# Side-chain swaps in a minibinder against BHMT

The target is BHMT.

Target sequence: MSSFCAAVSYRNNAKPFVHSQTEEGQKVNEAACDIARQVADEGDALVAGGVSQTPSYLSCKSETEVKKVFQQQLEVFMRKNVDFLIAEYFEHVEEAVWAVEALKASGKPVAATLCIGPEGDLHSVTPGECAVRLVKAGDDRF

Starting binder sequence: QSSKERKVTIYVLDKDNDDPDKPRRIEIEVDENGILHIDLDKLGLEMIVIIGDDEEDFDIEFKR

Predicted structure:
């Protein structure tokens, strides 16, 4: 399994770190968004709300259950009015597509990043086909 | 010699390319500070996919 993708830092595009779906975790995520906005304003940068691969997908939960996790995270980003959303560091294009589909409902721009090698994702979907599937999932202008 | 000449492959669907089955594949250089610069408005991007290598260390800056 790939143990590391290129580190993507959004210090110039400040990005809140999403920890938990509990009330305490939501408060932490809200505070992280506030810090990200402060940092972004210093550099004329954008704030991104990010989601990443979930334990639910790894334990074979349904599309509906996995999307619910992304939807709960999105609620925080919408309250904090982030500038765009990003589905980041996914190792399975299927899960990344579900994330993009969930985030697209926001009406905000959505980006996606994969942590995969030239052999493709962890289901052996080639990088090119991963890109096609993600582009189709996010085919919406901002 | 340093490996500072790193390129990141991205796939884009922009205003001039309306075929989602054939997104445009481009390579963008990471700058000397390790930052990949992406201007969403000037590129006219609808969707962007960034594929990173396991051993690469770079930051992404999105602008509008």
């Amino acid at each position: 399994m790939s143990s590391f993708c290129a580190a993507v830092s959004y210090r110039n595009n400040a990005k809140p770190f999403v920890h938990s779906q509990t009330e305490e975790g939501q408060k932490v995520n809200e505070a992280a968004c506030d810090i990200a906005r402060q940092v972004a304003d210093e550099g004329d940068a954008l704030v991104a709300g990010g989601v990443s691969q979930t334990p639910s997908y790894l334990s074979c939960k349904s599309e509906t259950e996995v999307k619910k996790v992304f939807q709960q995270q999105l609620e925080v980003f919408m309250r904090k009015n982030v500038d765009f959303l990003i589905a980041e560091y996914f190792e399975h294009v299927e899960e990344a597509v579900w994330a993009v589909e969930a985030l697209k409902a926001s009406g905000k721009p959505v980006a996606a990043t994969l942590c995969i090698g030239p052999e493709g994702d962890l289901h052996s979907v080639t990088p090119g086909e991963c890109a096609v599937r993600l582009v189709k999932a996010g085919d919406d202008r901002f | 010699q340093s490996s500072k000449e790193r390129k990141v492959t991205i796939y884009v669907l922009d205003k001039d390319n309306d075929d989602p089955d054939k997104p445009r594949r481009i390579e963008i250089e990471v700058d000397e500070n390790g930052i990949l610069h992406i201007d969403l408005d000037k590129l006219g991007l609808e969707m962007i996919v960034i594929i990173g290598d396991d051993e690469e260390d770079f930051d992404i800056e999105f602008k509008r």

All structures and binding effects here are computed rather than measured, and they could be mistaken.

## Trial 1: Asn17→Thr/Ile48→Leu/Glu61→Asp

Is Asn17→Thr/Ile48→Leu/Glu61→Asp an upgrade on the starting binder?

Prediction: No, more of a sidegrade. These mild swaps fall in one loop and two strands. Neither design settles convincingly on the target, so there are no contacts to compare, and the start remains the running best.

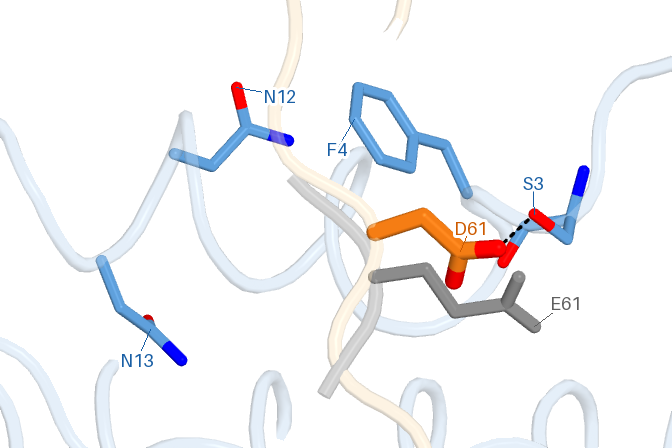
Binder swap Glu61→Asp with target Phe4, Asn12 and Asn13; in close-ups the old side chain is gray, the new one orange and the target's residues blue. Only one of the repeated predictions is pictured each time, with dashes for its possible hydrogen bonds; a bond that most other predictions lack is treated as absent in the text.

## Trial 2: Glu56→Asp/Asp57→Leu/Glu61→Ala

How does the Glu56→Asp/Asp57→Leu/Glu61→Ala variant bind compared with the running best?

Prediction: It binds about as the running best does. Shortening one acidic loop residue and removing the charges at binder positions 57 and 61 still yields no reliable placement. The swaps are dropped.

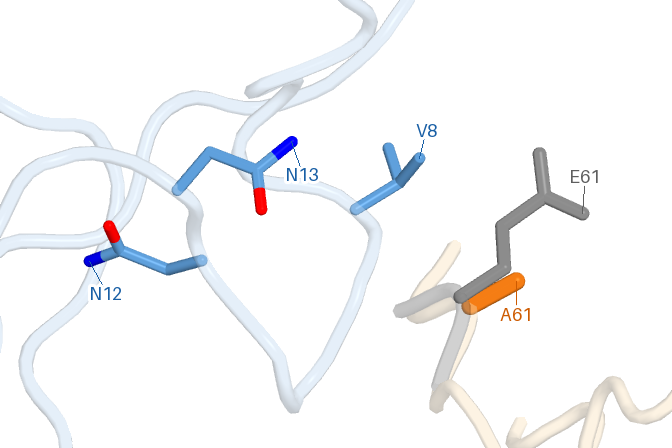
Binder swap Glu61→Ala with target Val8, Asn12 and Asn13.

## Trial 3: Asn17→Thr/Leu45→Phe/Gly52→Gln/Asp54→Pro

Could you say whether the binder attaches better after Asn17→Thr/Leu45→Phe/Gly52→Gln/Asp54→Pro?

Prediction: Yes, it attaches far better, and a defined interface appears. Gln52, in the binder's fourth strand, pairs its backbone with target Leu114 and Ile116, hydrogen-bonds to Thr113 and rests against Tyr89. In the loops, Pro54 sits on target Cys115 and Ile116, Thr17's backbone bonds to target Arg141, and Phe45 finds no lasting partner.

Replacing a flexible glycine and adding a rigid proline may steady the strand for pairing, though no swap is isolated. All four carry forward.

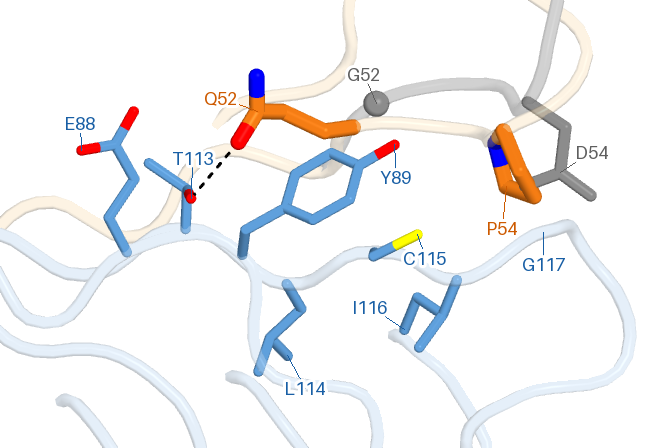
Binder swaps Gly52→Gln/Asp54→Pro with target Tyr89 and Thr113 through Gly117.

## Trial 4: Leu40→Met/Met47→Leu/Ile48→Leu

Is Leu40→Met/Met47→Leu/Ile48→Leu predicted to give the better binder?

Prediction: Yes, predicted better. Loop residue Leu40 only grazes target Leu46, whereas the longer, flexible Met40 reaches target Phe84 and Pro109. In the fourth strand, Leu47 touches less than methionine does but keeps target Val100, Val110 and Val135. Leu48 retains the backbone pairing with target Ala112 and, along with binder Glu46, extends it to Val110.

Longer pairing and new nonpolar contact plausibly outweigh the losses. This becomes the running best.

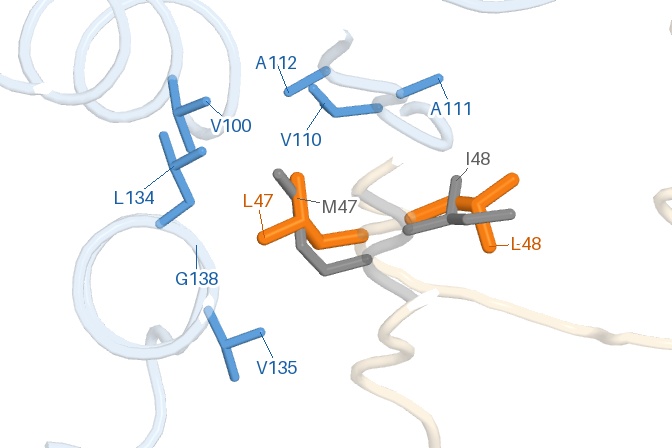
Binder swaps Met47→Leu/Ile48→Leu with target Val100, Val110, Ala112 and Val135.

## Trial 5: Ser3→Gly/Glu46→Tyr/Glu61→Asp

Gain, loss or no change from Ser3→Gly/Glu46→Tyr/Glu61→Asp?

Prediction: Gain. Binder Glu46 lies near the like-charged target Asp140, and neutral tyrosine presumably relieves that repulsion while keeping the backbone bond to target Val110. In the fifth strand, Glu61 merely brushes target Phe4, but the shorter Asp61 hydrogen-bonds to target Asn12, and neighboring Phe62 picks up target Asn13.

Binder position 3 makes no steady contact either way, and Asp53 gives up a backbone bond to target Ile116. All three swaps are kept.

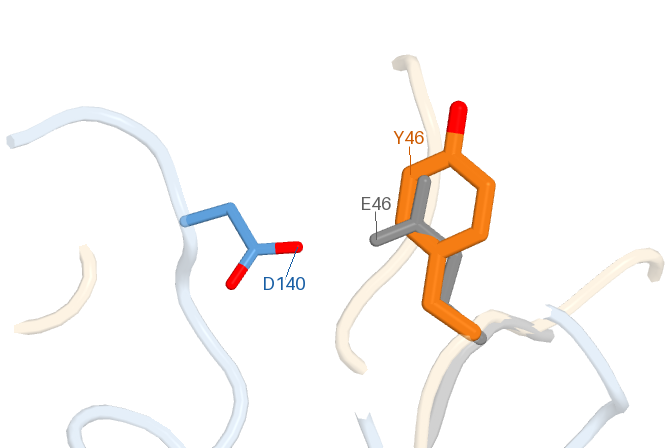
Binder swap Glu46→Tyr with target Asp140.

## Trial 6: Leu13→Ser/Thr17→Val/Val49→Ile

What is the expected binding outcome of Leu13→Ser/Thr17→Val/Val49→Ile?

Prediction: Probably much diminished binding. Leu13, in the binder's first strand, covers target Val135, Gly138 and Asp139 at the end of a helix. Small, polar serine reaches only Val135. Val17 loses the bond to target Arg141, while Ile49 meets the same target residues as valine, Ala131 and Leu134. A looser hold around the helix end may be responsible, and the swaps are discarded.

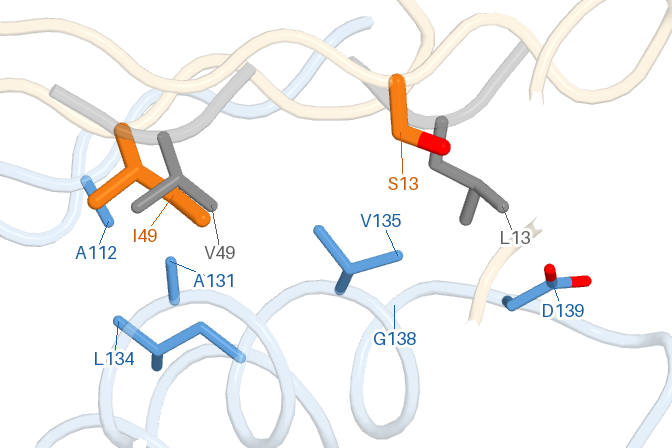
Binder swaps Val49→Ile/Leu13→Ser with target Ala131, Leu134, Val135, Gly138 and Asp139.

## Trial 7: Phe45→Trp/Val49→Ile/Ile60→Tyr/Arg64→His

Is Phe45→Trp/Val49→Ile/Ile60→Tyr/Arg64→His an upgrade?

Prediction: No, a large downgrade. The binder's terminal Arg64 forms a salt bridge with target Asp83 and bonds to its backbone. Histidine, shorter and mostly neutral, does neither, which is a plausible cost. Trp45 adds target Phe84, Tyr60 settles against target Thr113, and Ile49 trades target Ala131 for Val135, but the extra bulk does not compensate. The running best stands.

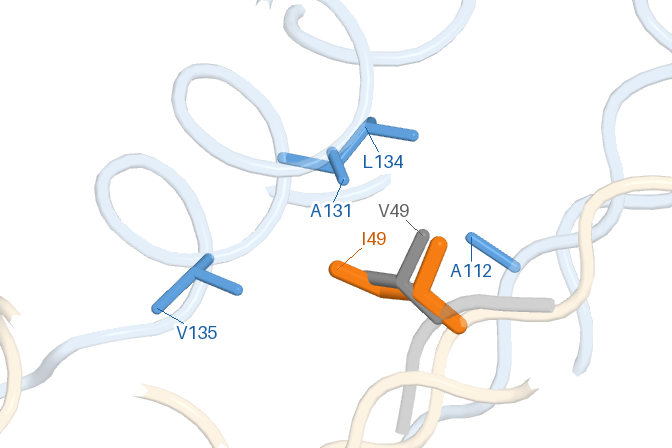
Binder swap Val49→Ile with target Ala131, Leu134 and Val135.

## Trial 8: Leu13→Phe/Met40→Ile/Ile50→Val/Asp57→Gly

How does the Leu13→Phe/Met40→Ile/Ile50→Val/Asp57→Gly variant bind compared with the running best?

Prediction: It binds much more weakly. Phe13 misses target Gly138, and Gly57 lacks the side chain with which Asp57 hydrogen-bonds to target Tyr89. Ile40 and Val50 keep their predecessors' partners, but binder Thr17 and Leu48 lose their bonds to target Arg141 and Val110, respectively. The damage seems spread across the interface, and nothing is kept.

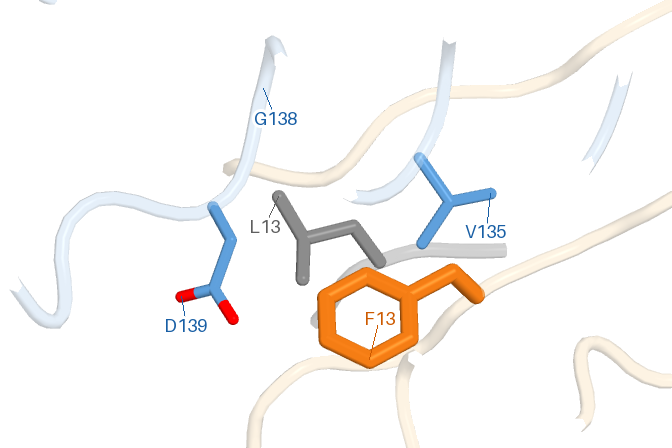
Binder swap Leu13→Phe with target Val135, Gly138 and Asp139.

## Trial 9: Asp21→His/Tyr46→Val/Phe58→Leu/Asp59→Leu

Does the binder attach better after Asp21→His/Tyr46→Val/Phe58→Leu/Asp59→Leu?

Prediction: No, it attaches far less well. His21 still touches target Lys136 and adds Phe142, but lacks the negative charge behind Asp21's salt bridge to that lysine. Nearby binder Pro20 and Pro23 also lose contacts, suggesting that the bridge anchors this loop. Val46 preserves the backbone pairing, and the new leucines hardly engage the target. The variant is set aside.

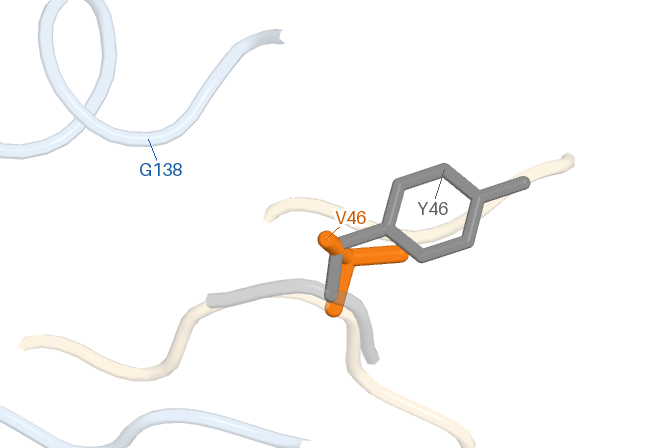
Binder swap Tyr46→Val with target Gly138.

## Trial 10: Asp57→Asn/Asp59→Lys/Asp61→Glu/Phe62→Tyr

Is Asp57→Asn/Asp59→Lys/Asp61→Glu/Phe62→Tyr predicted to give the better binder?

Prediction: No, predicted worse. Asn57 loses the hydrogen bond to target Tyr89, and the longer Glu61 loses the one to target Asn12. Tyr62 keeps phenylalanine's nonpolar seat on target Phe84, Ile86 and Ala111 but releases Asn13. Position 59 stays out of contact. These polar links appear sensitive even to conservative swaps, and the running best is retained.

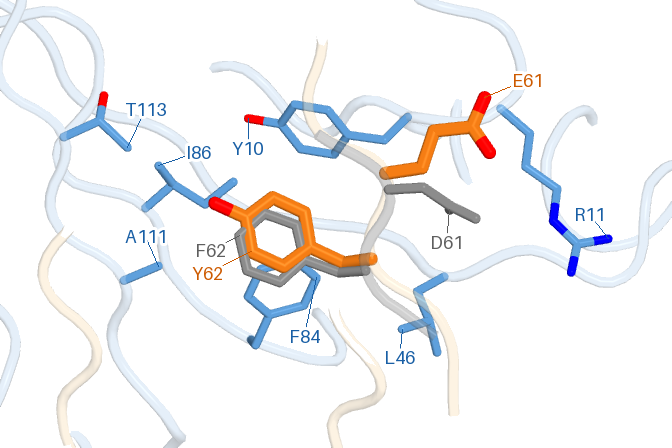
Binder swaps Phe62→Tyr/Asp61→Glu with target Tyr10, Phe84, Ile86 and Ala111.

## Trial 11: Leu47→Lys/Gln52→Glu/Asp61→Ala

Gain, loss or no change from Leu47→Lys/Gln52→Glu/Asp61→Ala?

Prediction: A large loss. Lys47 leaves leucine's greasy patch of target Val100, Val110 and Val135 and bonds to the backbone of Gly138 instead, as might be expected of a charge that is costly to bury. Ala61 cannot hydrogen-bond to target Asn12. Glu52 keeps the strand pairing and adds target Tyr89 and Thr113, so it looks the least likely cause. None carries forward.

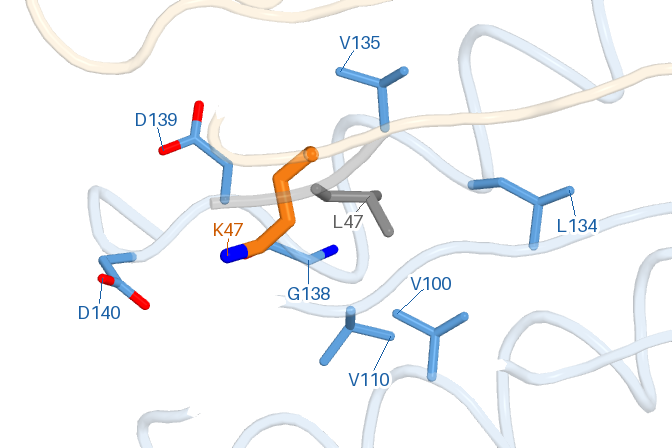
Binder swap Leu47→Lys with target Val100, Val110, Val135 and Gly138.

## Trial 12: Tyr46→Trp/Gln52→Leu/Pro54→Ile/Arg64→Ile

What is the expected binding outcome of Tyr46→Trp/Gln52→Leu/Pro54→Ile/Arg64→Ile?

Prediction: Probably much diminished binding. The paired strand seems to fray at both ends: Trp46 loses the backbone bond to target Val110, and Leu52 loses those to target Leu114 and Ile116. Ile54 abandons proline's seat on target Cys115 and Ile116, while uncharged Ile64 cannot bridge to target Asp83. The swaps are dropped.

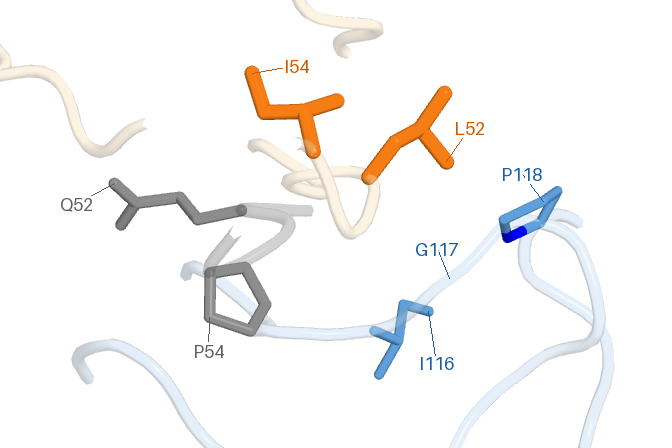
Binder swaps Gln52→Leu/Pro54→Ile with target Ile116, Gly117 and Pro118, the old binder laid onto the new pose.

## Trial 13: Asp18→Glu/Phe45→Met/Asp53→Asn

Is Asp18→Glu/Phe45→Met/Asp53→Asn an upgrade?

Prediction: No, a large downgrade. All three lie in binder loops. Phe45's ring rests on target Pro109 and Val110, whereas methionine holds no steady contact. Asn53 only skims target Gly117, which Asp53 sits against, and position 18 is marginal either way. The missing ring may matter, but these modest changes do not fully explain the drop. The running best stays.

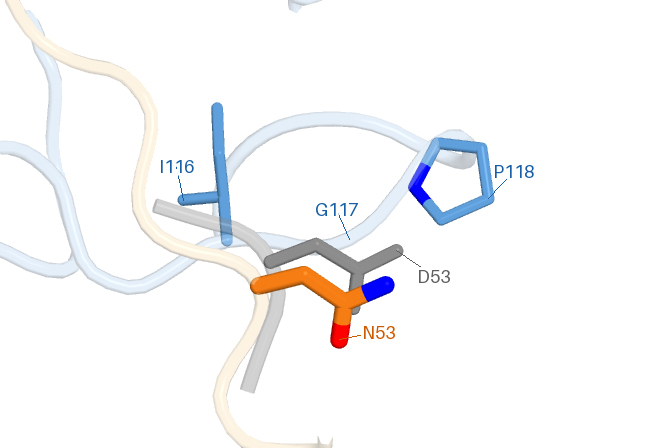
Binder swap Asp53→Asn with target Ile116, Gly117 and Pro118.

## Trial 14: Tyr11→Arg/Ile51→Gln/Ile60→Glu

How does the Tyr11→Arg/Ile51→Gln/Ile60→Glu variant bind compared with the running best?

Prediction: It binds much more weakly, with no dependable placement. In the running best, Tyr11 lies on target Ala131, Ile51 lies on target Leu114 and Ile116, and Ile60 is barely involved. Making these strand residues polar or charged probably spoils the nonpolar fit and could also unsettle the binder's fold. The variant is discarded.

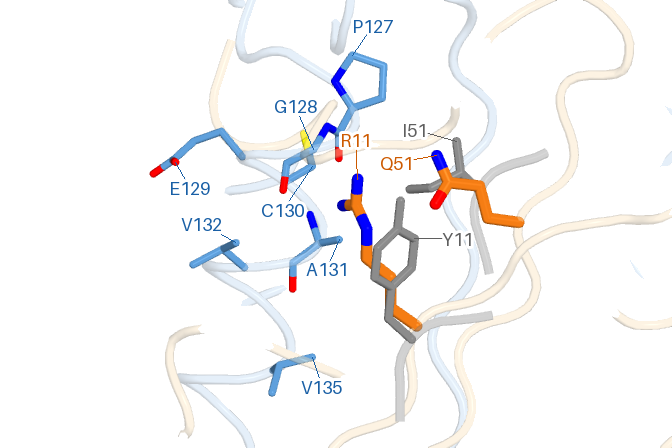
Binder swaps Ile51→Gln/Tyr11→Arg with target Pro127, Gly128 and Ala131, the variant laid onto the earlier design's pose.

## Trial 15: Tyr46→Phe/Ile60→Gln/Asp61→Pro

Could you say whether the binder attaches better after Tyr46→Phe/Ile60→Gln/Asp61→Pro?

Prediction: No, it attaches far less well, and its position becomes uncertain. Proline cannot replace Asp61's hydrogen bond to target Asn12 and, lacking a backbone NH, may distort the fifth strand. Gln60 makes that strand more polar, while Phe46 removes only a hydroxyl from a residue that pairs through its backbone. None is kept.

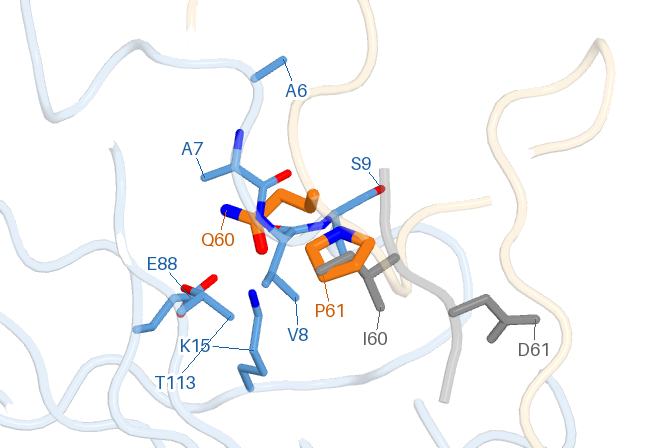
Binder swaps Asp61→Pro/Ile60→Gln with target Val8, Ser9 and Thr113, the variant laid onto the earlier design's pose.

## Trial 16: Asp21→Lys/Phe45→Gly/Ile60→Phe

Is Asp21→Lys/Phe45→Gly/Ile60→Phe predicted to give the better binder?

Prediction: No, predicted far worse, with no trustworthy complex to inspect. Lys21 would put a positive charge beside target Lys136, Asp21's salt-bridge partner. Gly45 removes the ring that covers target Pro109 and Val110, and Phe60 enlarges a residue that scarcely meets the target. Any of these could contribute, and the running best stands.

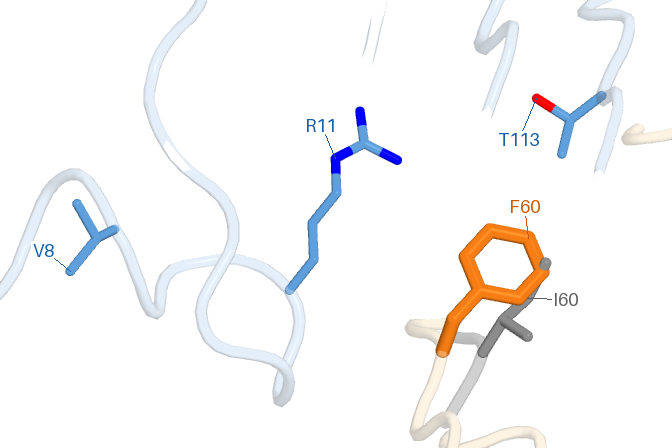
Binder swap Ile60→Phe with target Val8, Arg11 and Thr113.

## Trial 17: Leu47→Glu/Gln52→Gly/Asp57→Gly

Gain, loss or no change from Leu47→Glu/Gln52→Gly/Asp57→Gly?

Prediction: A large loss, again without a settled placement. Glu47 brings a charge to the target's valine patch, as lysine does in trial 11. Gly52 probably loosens the strand where it pairs with target Leu114 and Ile116, and Gly57 removes the side chain that bonds to target Tyr89. The swaps are set aside.

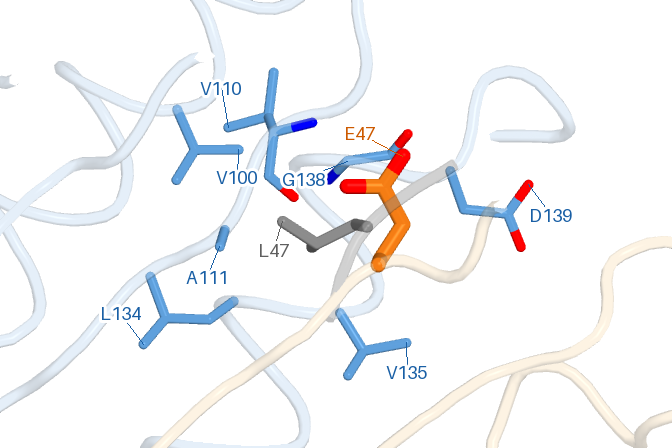
Binder swap Leu47→Glu with target Val100, Val110, Val135 and Asp139.

## Trial 18: Leu48→Met/Ile51→Val/Asp59→Tyr

What is the expected binding outcome of Leu48→Met/Ile51→Val/Asp59→Tyr?

Prediction: Probably much diminished binding. Met48 keeps the backbone pairing but loses leucine's contact with target Ala111, and the smaller Val51 holds target Ile116 without reaching Leu114. Position 59 remains unengaged, and binder Asp53 slips off target Gly117. Close side-chain fit may matter even with the pairing intact, although the drop is larger than these contacts suggest. The variant is dropped.

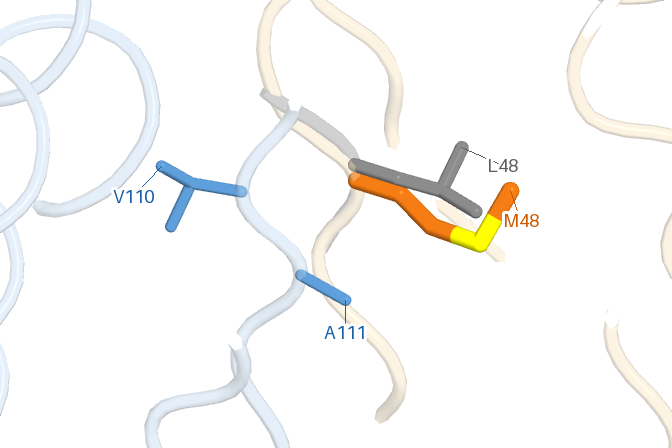
Binder swap Leu48→Met with target Val110 and Ala111.

## The final design

The overall best is the design from trial 5, which combines the swaps of trials 3, 4 and 5. It is predicted to bind far better than the start, with a confidently modelled interface.

Final binder sequence: QSGKERKVTIYVLDKDTDDPDKPRRIEIEVDENGILHIDMDKLGFYLLVIIQDPEEDFDIDFKR

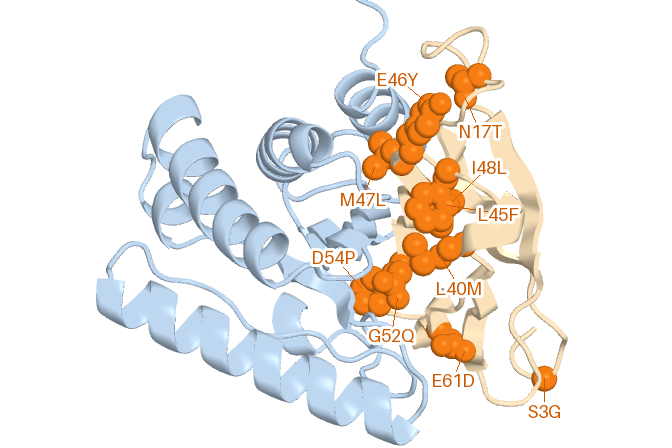
The whole final complex, with the target pale blue, the binder pale orange and the side chains that differ from the start as orange spheres.

## What this target wants from a binder

The predictions favor a binder strand that pairs with the target's strand from Val110 to Ile116, through the backbones of binder residues 46, 48, 50 and 52. Because the swaps come in groups, the preferences at individual positions are inferences.

Along that strand, the favored side chains are closely fitting and nonpolar: Leu47 for the target's valine patch, Leu48 for target Ala111, Val49 for the helix bearing target Ala131 and Leu134, and Ile51 for target Leu114 and Ile116. A neutral Tyr46 near target Asp140, and Gln52 followed closely by Pro54, suit the strand's ends. Around it, binder Tyr11 and Leu13 cover the helix, while Met40, Phe45 and Phe62 cover the surface formed by target Phe84, Ile86 and Pro109.

At the rim, the predictions favor specific polar pairs: binder Asp21 with target Lys136, binder Arg64 with target Asp83, binder Asp57 with target Tyr89, and binder Asp61 with target Asn12.

They disfavor designs with a charge at binder position 47, like charges facing target Lys136 or Asp140, glycine or proline within the binder's fourth and fifth strands, or a smaller side chain at binder positions 13, 45 or 51. Extra hydrophobic bulk does not appear to make up for a lost salt bridge or backbone bond.